# Talking to a strand-and-loop face: a small binder on a CarD-like domain

Let's start with the surface our binder covers. It is a patch of strands and connecting loops, edged by short helical stretches. Aromatic and greasy side chains make up much of it, arginines are dotted around it, and an exposed strand edge offers its backbone for pairing. The target is a CarD-like/TRCF RNAP-interacting domain-containing protein from Oscillospiraceae, and domains of this family are known for contacting RNA polymerase.

Every structure and every verdict here is computed; nobody has measured this binding, so treat the outcomes as predictions.

Target sequence: MPGKNDYVHYGAYGVCRVEDLRSMRFGPGEPLREYYVLRSVDQHGADIYVPADNPALTARMRPVLSREEIDRLLAGCREEQLPWTEDRKQRLDTFRDILRRGDERELLLLARCLYQKSRETAKGLSSTDAQILKKAESMIAQAFSFSLHIGTQQVGGYIRRKLGLTAESSAPARQQG

Starting binder, 63 residues: MTIYSPDFKKFFSSEELSELLSVAESRNEPLVFDSDSGRFYFSDGGDVLDLEDFLKKKKKKKR

Folding the sequences together gives this model.
Amino acid sequence: MPGKNDYVHYGAYGVCRVEDLRSMRFGPGEPLREYYVLRSVDQHGADIYVPADNPALTARMRPVLSREEIDRLLAGCREEQLPWTEDRKQRLDTFRDILRRGDERELLLLARCLYQKSRETAKGLSSTDAQILKKAESMIAQAFSFSLHIGTQQVGGYIRRKLGLTAESSAPARQQG
Amino acid sequence: MTIYSPDFKKFFSSEELSELLSVAESRNEPLVFDSDSGRFYFSDGGDVLDLEDFLKKKKKKKR
């Protein structure tokens, strides 16, 4: 169980710090309940109140990945593909479920799938798919930057280096990601 | 020991806060407070649902 000042991964909010386990009453007639107060490490102003007596909500707290775990995820993603579903509605439902879960492995596969699609067409991604890609990249950057102790804008470069996608190998064909 | 959450009273009555907590738990979602906007949200599938707008819709449906 996480304690005060611990860091957890909490679903779509990514890496958060446990600010307190606080007894709170939201109004004069309301019961006194204990809450985990979580704060995102890179998004100021967002406080997440998780009732400690609700196991479905507290079970969403996961350990933050280590650098070694990130490197293993990146290596594994080289051999795995998220399939492109032709039915647009089914595809978007799948993507939105991945975003809701916030699982780093699934987010990496999603981002790779959409990035590859953006490069296969001269037109690029639809507006909706582009928004999903940007969200997935943001969520990956938030979590990995914390675990790797680097800036969020440097996460893309780290991923490319670990996957063997150096700038020299792509100099004639520009890549955007 | 903190008995009250005073920041929430600036935005909602005790009845509205009770309803927000009930709705959040019925949807199996945490309650999110964004101090920049001063609004409460659900985490709903990667989308943010504005609780103030939700409550306004519910009041109109009761009529």

On the target, the greasy part includes F26, Y35, Y49, Y13 and I48. The charged part includes R33, R60 and D53. The starting binder lays its helix 1 near F26, with L17 and L21 against that ring and E25 in a salt bridge with R33. Its strand 1 runs along the target's strand, where L31, F33 and S35 pair backbone to backbone with Y49, D47 and G45.

At each step we make one or more changes to the incumbent, meaning the best design so far. A changed design replaces the incumbent only if it is predicted to be better.

1. Two changes to the starting design: E29→D and L31→F. E29, in a binder loop, forms a salt bridge with the target's R60. L31, in strand 1, pairs through its backbone with Y49. The model calls the pair of changes neutral, so the incumbent stays. D29 keeps the salt bridge, as its retained negative charge would allow. F31 keeps the backbone pairing and adds packing against Y35 and Y49, yet that extra contact brings no predicted gain.

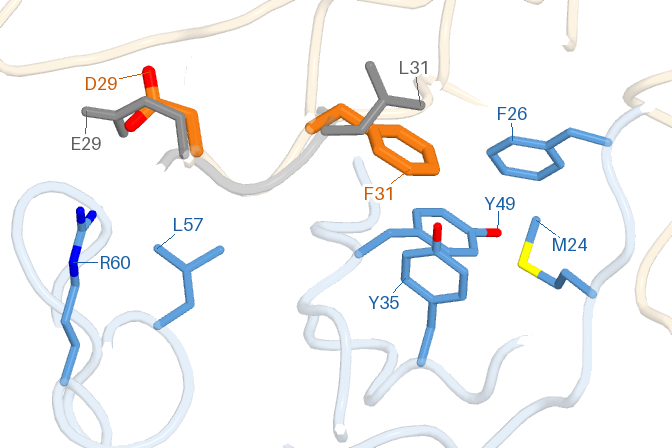
Close-up of L31→F and E29→D, with the old side chains gray, the new ones orange, and the target's M24, F26, Y35, Y49, L57 and R60 blue. Only one of the repeated predictions is pictured each time, with dashes for its possible hydrogen bonds; the text goes by what most predictions agree on, which may be fewer bonds.

2. Now helix 1, with L21→F. The leucine rests against the target's F26 and little else. Computed binding goes up, and this design becomes the incumbent. F21 still meets F26 but also reaches Y35 and Y49. A larger, aromatic side chain probably suits this cluster of aromatic rings better.

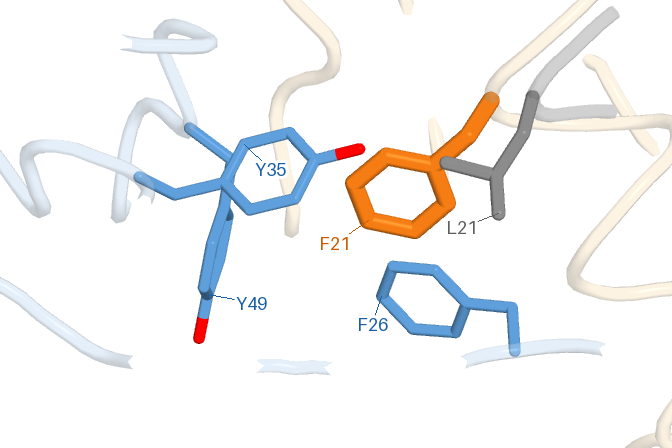
Close-up of L21→F with the target's F26, Y35 and Y49.

3. Three changes together: F21→M, F33→H and D34→L. F21 lies against F26, Y35 and Y49. F33 pairs through its backbone with D47, and D34 sits at the edge of contact with G45 and A46. The combination is predicted to be strongly deleterious, and the incumbent stays. The model no longer places the binder with any confidence, so there are no new contacts to read. With three changes at once, we can't say which one does the damage.

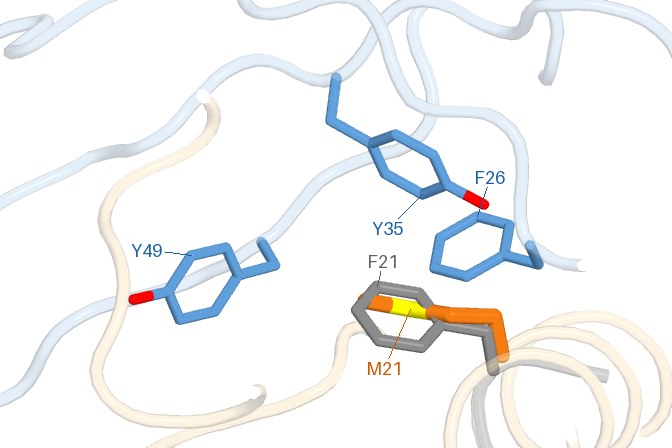
Close-up of F21→M with the target's F26, Y35 and Y49.

4. A single change on helix 1: E25→M. The glutamate has a salt bridge with R33 and a hydrogen bond to N54, though it also sits near D53, a like charge. The methionine version is less likely to bind, by the model, and is set aside. M25 only grazes R33, and F21 loses its contact with Y49. The likely reason is charge: methionine cannot answer an arginine as glutamate does.

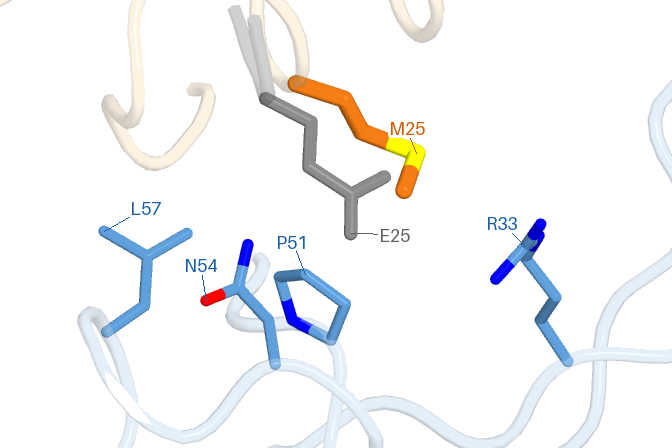
Close-up of E25→M with the target's R33, P51, N54 and L57.

5. Two changes: F8→H in a loop and S14→A on helix 1. F8 packs against the target's M24, F26 and Y49, while S14 is just within reach of F26 and G27. Together they are predicted to be beneficial, and the design is carried forward. H8 has no lasting contact with the target, but A14 now sits against F26. Elsewhere, Y4 meets M24 and its side chain hydrogen-bonds to the backbone of R25, while E25 also touches P51. Nonpolar alanine may suit F26 better than serine, but the two changes aren't separated.

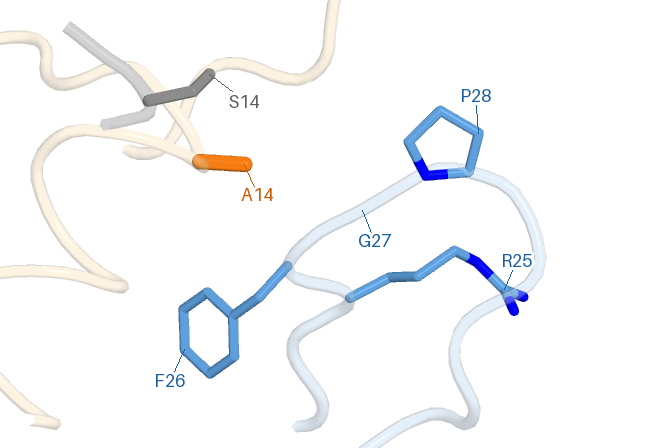
Close-up of S14→A with the target's R25, F26, G27 and P28.

6. Back to the loop, with H8→M. The histidine has no lasting target contact to lose. Even so, computed binding goes down, and the incumbent holds. M8 does find Y49, but A14 lets go of F26. One plausible reading is that the contact gained at Y49 doesn't repay the one lost at F26.

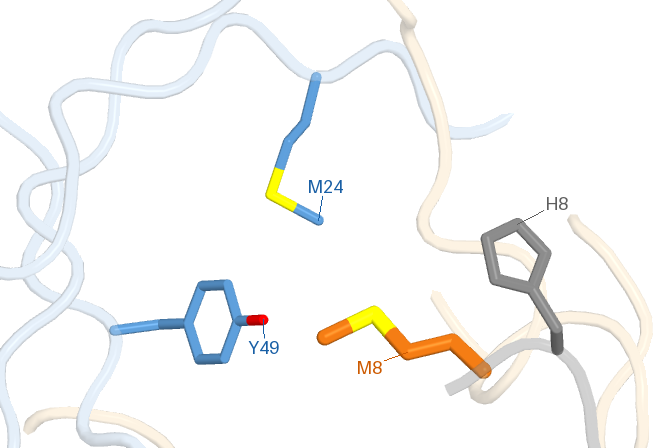
Close-up of H8→M with the target's M24 and Y49, the old binder laid onto the new pose.

7. Two changes: P6→V in the loop and D34→F in strand 1. P6 skims R22, D47 and Y49; D34 skims G45 and A46. By the model, this design is far less likely to bind, and it goes no further. V6 stays near R22 and Y49, and F34 now lies against A46. On contacts alone the damage looks small, so they don't explain the size of the drop, nor which change causes it.

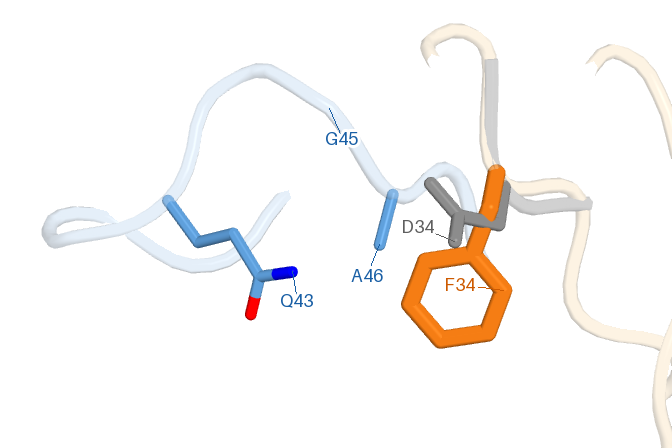
Close-up of D34→F with the target's Q43, G45 and A46.

8. Next, S18→L on helix 1 with E29→I in the loop. S18 nestles against F26. In this incumbent E29 sits only loosely near L57 and R60. The pair is predicted to be severely deleterious, and the incumbent remains. The modelled complex loses its confident placement, so we have no reliable contacts to compare. Both changes swap a polar side chain for a bulky greasy one, but the blame can't be divided from this step alone.

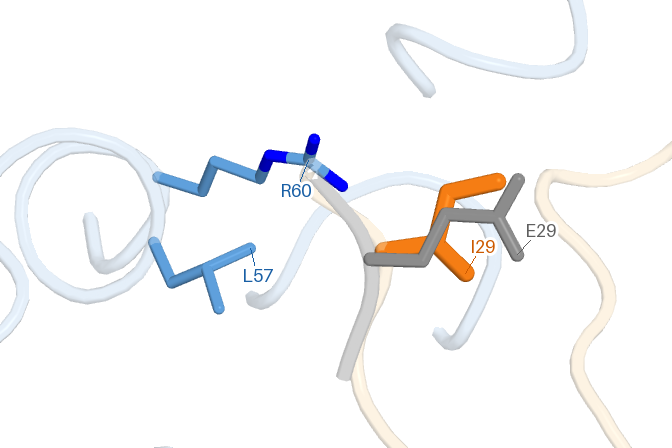
Close-up of E29→I with the target's L57 and R60.

9. Take position 29 by itself: E29→V. The glutamate is still only loosely near L57 and R60. The prediction is neutral, and the incumbent is kept. V29 hovers by the same two residues. With so little contact at stake, losing the charge here seems to cost little.

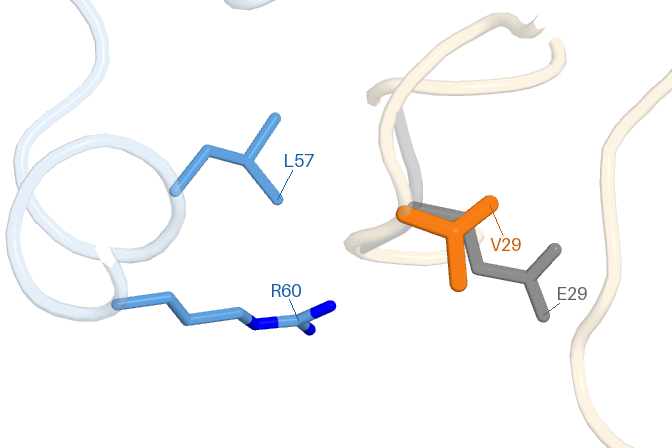
Close-up of E29→V with the target's L57 and R60.

10. Two changes: F21→T on helix 1 and D36→E in a loop. F21 packs against M24, F26, Y35 and Y49, while D36 is at the fringe of G45. Computed binding goes down, and the design is dropped. T21 keeps only Y35, E36 shifts to the fringe of H44, and Y4 loses both M24 and the backbone of R25. Threonine is probably too small to fill the phenylalanine's place, though D36→E came along too.

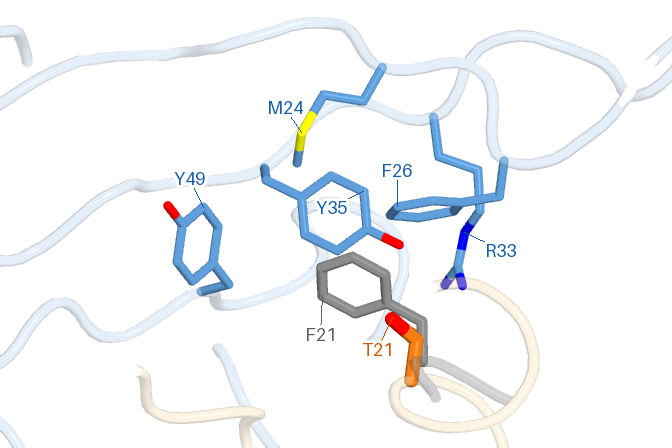
Close-up of F21→T with the target's M24, F26, R33, Y35 and Y49.

11. Position 29 once more, now with E29→D alone. The old residue has the same loose contact with L57 and R60. This one is predicted to be deleterious, so the incumbent stands. D29 remains near both residues, and the visible loss is elsewhere, where Y4 leaves M24. Charge can't be the explanation, since aspartate keeps it and uncharged valine was neutral. The contacts leave this result largely unexplained.

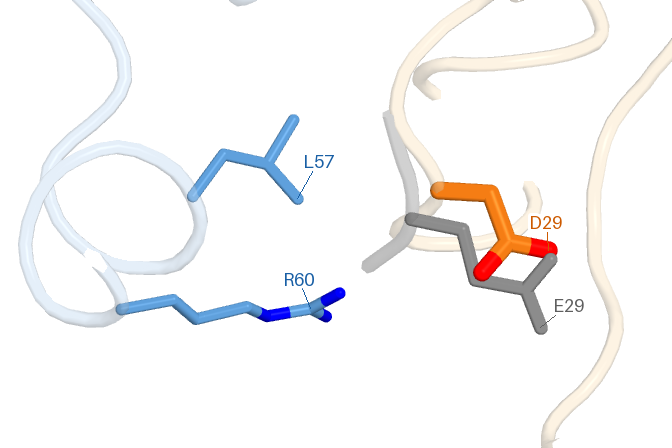
Close-up of E29→D with the target's L57 and R60.

12. Two changes: E25→I and L31→F. E25 has its salt bridge with R33, its hydrogen bond to N54 and its contact with P51, with D53 close by. L31 pairs through its backbone with Y49. The model predicts a large fall in binding, and the incumbent is unchanged. No trustworthy placement comes back. Isoleucine, like methionine before it, cannot pair with R33, which may be part of the problem, but L31→F is not cleared.

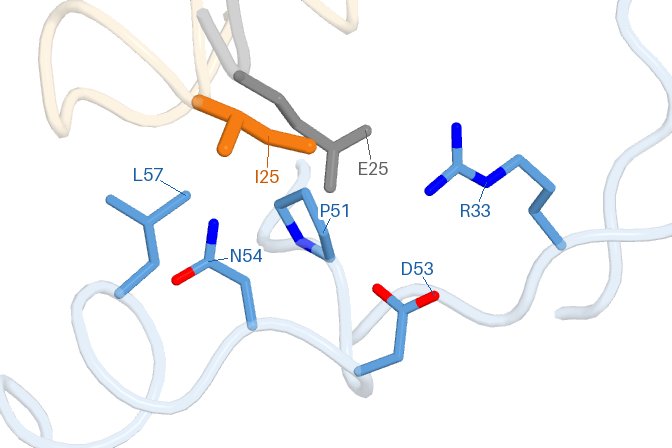
Close-up of E25→I with the target's R33, P51, D53, N54 and L57.

13. Two neighbours in strand 1: F33→S and D34→E. F33 pairs through its backbone with D47, and D34 brushes G45 and A46. Predicted binding drops sharply, and the design is not kept. S33 still pairs with D47, and E34 still brushes the same two residues. What disappears is Y4's hold on M24 and on the backbone of R25. Those losses hardly seem enough to account for so large a drop.

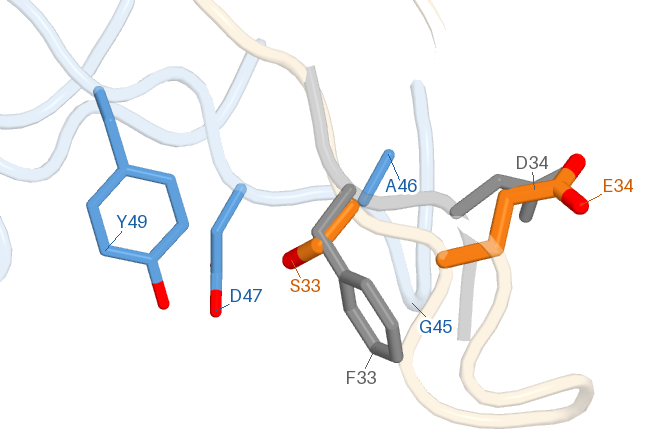
Close-up of F33→S and D34→E with the target's G45, A46, D47 and Y49.

14. One hydroxyl group is all that F21→Y adds. The phenylalanine lies among M24, F26, Y35 and Y49. The tyrosine is much less likely to bind, by the model, and the incumbent stays. Y21 touches all four of the same residues, while Y4 loses its hydrogen bond to the backbone of R25. Perhaps the extra polar group is poorly suited to such a greasy spot.

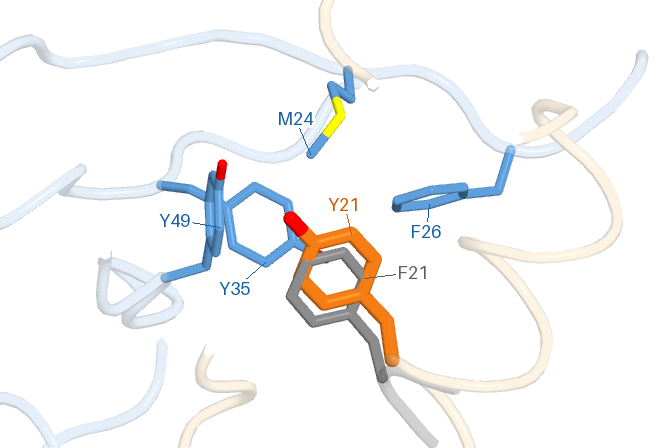
Close-up of F21→Y with the target's M24, F26, Y35 and Y49.

15. Three changes: L31→A, S35→K and S43→N. L31 pairs through its backbone with Y49. S35 pairs with G45, and its side chain also hydrogen-bonds to that residue's backbone. S43, in strand 2, is barely in range of Y13. The set is predicted to be beneficial, and it becomes the incumbent. A31 and K35 keep their backbone pairings. K35 gives up the side-chain hydrogen bond and sits near R39, a like charge, while N43 gains a hydrogen bond to Y13. That new bond may help, but nothing here isolates it.

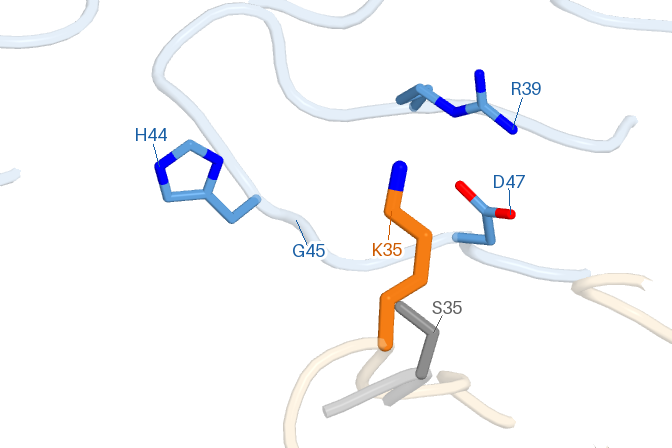
Close-up of S35→K with the target's R39, H44, G45 and D47.

16. Three changes: T2→S, H8→M and S22→R. T2 lightly touches R25, while H8 and S22 have no lasting contact with the target. Computed binding goes down, and the incumbent is retained. S2 loses touch with the target, M8 comes near M24 and Y49, and R22 reaches nothing. Y4 also leaves M24. The three effects can't be separated here.

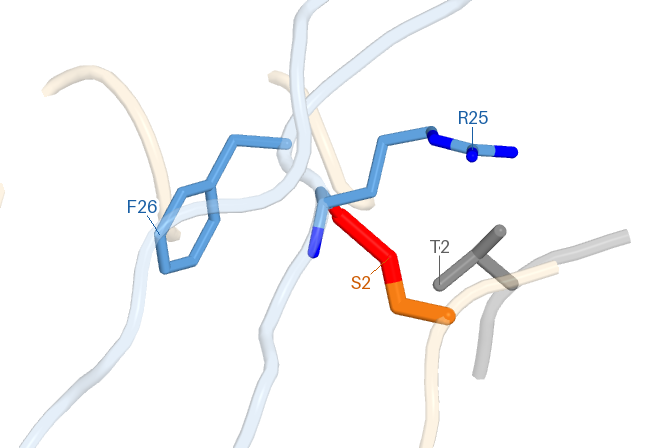
Close-up of T2→S with the target's R25 and F26.

17. Two loop changes: S5→V and H8→M. Neither old residue holds on to the target. The pair is predicted to be deleterious, so the incumbent survives. V5 comes close to Y49 and M8 packs against it, yet Y4 again loses M24. Added greasy contact with Y49 evidently isn't enough, in the model, to make a better binder.

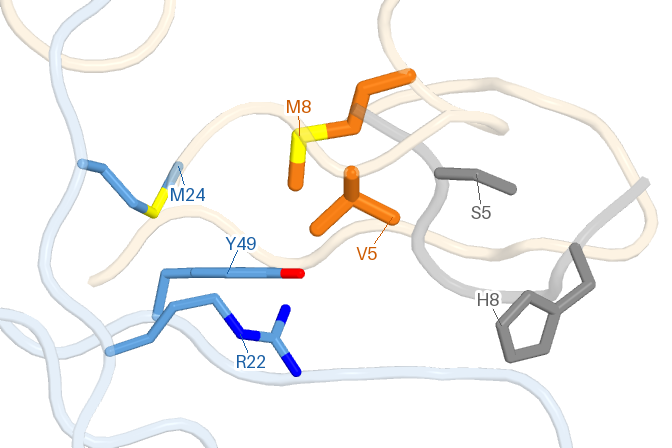
Close-up of S5→V and H8→M with the target's R22, M24 and Y49.

18. On helix 1, S22→R alone. The serine touches nothing on the target. The model sees no real difference, and the incumbent is kept. R22 touches nothing either, which fits a neutral result.

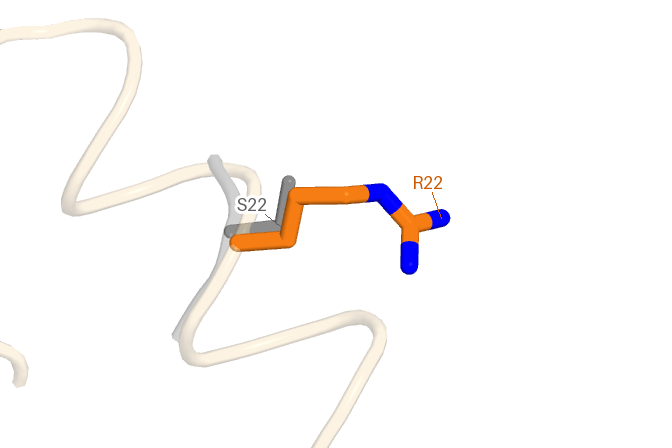
Close-up of S22→R, with no target residue close enough to be drawn.

The best design overall is therefore the one from step 15, predicted to be far better than the start.

Final binder: MTIYSPDHKKFFSAEELSELFSVAESRNEPAVFDKDSGRFYFNDGGDVLDLEDFLKKKKKKKR

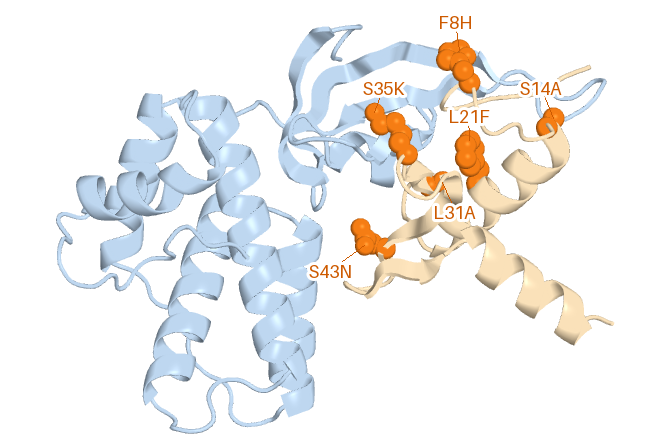
The whole final complex, target pale blue and binder pale orange, with the side chains that differ from the start as orange spheres.

So what does this target want from a binder? The predictions favor a helix with a phenylalanine at position 21, set among M24, F26, Y35 and Y49. Leucine does less well there, and tyrosine much less well. Threonine and methionine appear only in losing combinations, so the case against them is softer. Beside F21, small or greasy residues at 14, 17 and 18 line F26. Alanine at 14 arrives in a winning pair, and leucine at 18 in a losing one, so both lessons are tentative.

At position 25 the predictions favor glutamate, which answers R33 and N54 despite the nearby D53. Methionine alone is worse, and isoleucine fails in company. Position 29 is less clear: glutamate bridges R60 and R100 in the final model, yet valine is neutral, and aspartate is worse alone but neutral beside L31→F in the earlier background.

Strand 1 carries the other half of the interface. Its backbone at 31, 33 and 35 pairs with Y49, D47 and G45, while P30 and V32 cover I48 and Y13. Alanine at 31 and lysine at 35 are compatible with a gain, as is asparagine at 43, which reaches Y13. Changes at 33 and 34 occur only in badly losing combinations, so it is prudent to leave F33 and D34 alone.

Finally, be wary of extra grease in the loop. Methionine at 8 touches or nears Y49 every time and is predicted to be worse every time, once on its own. On this surface, more contact doesn't always mean better predicted binding.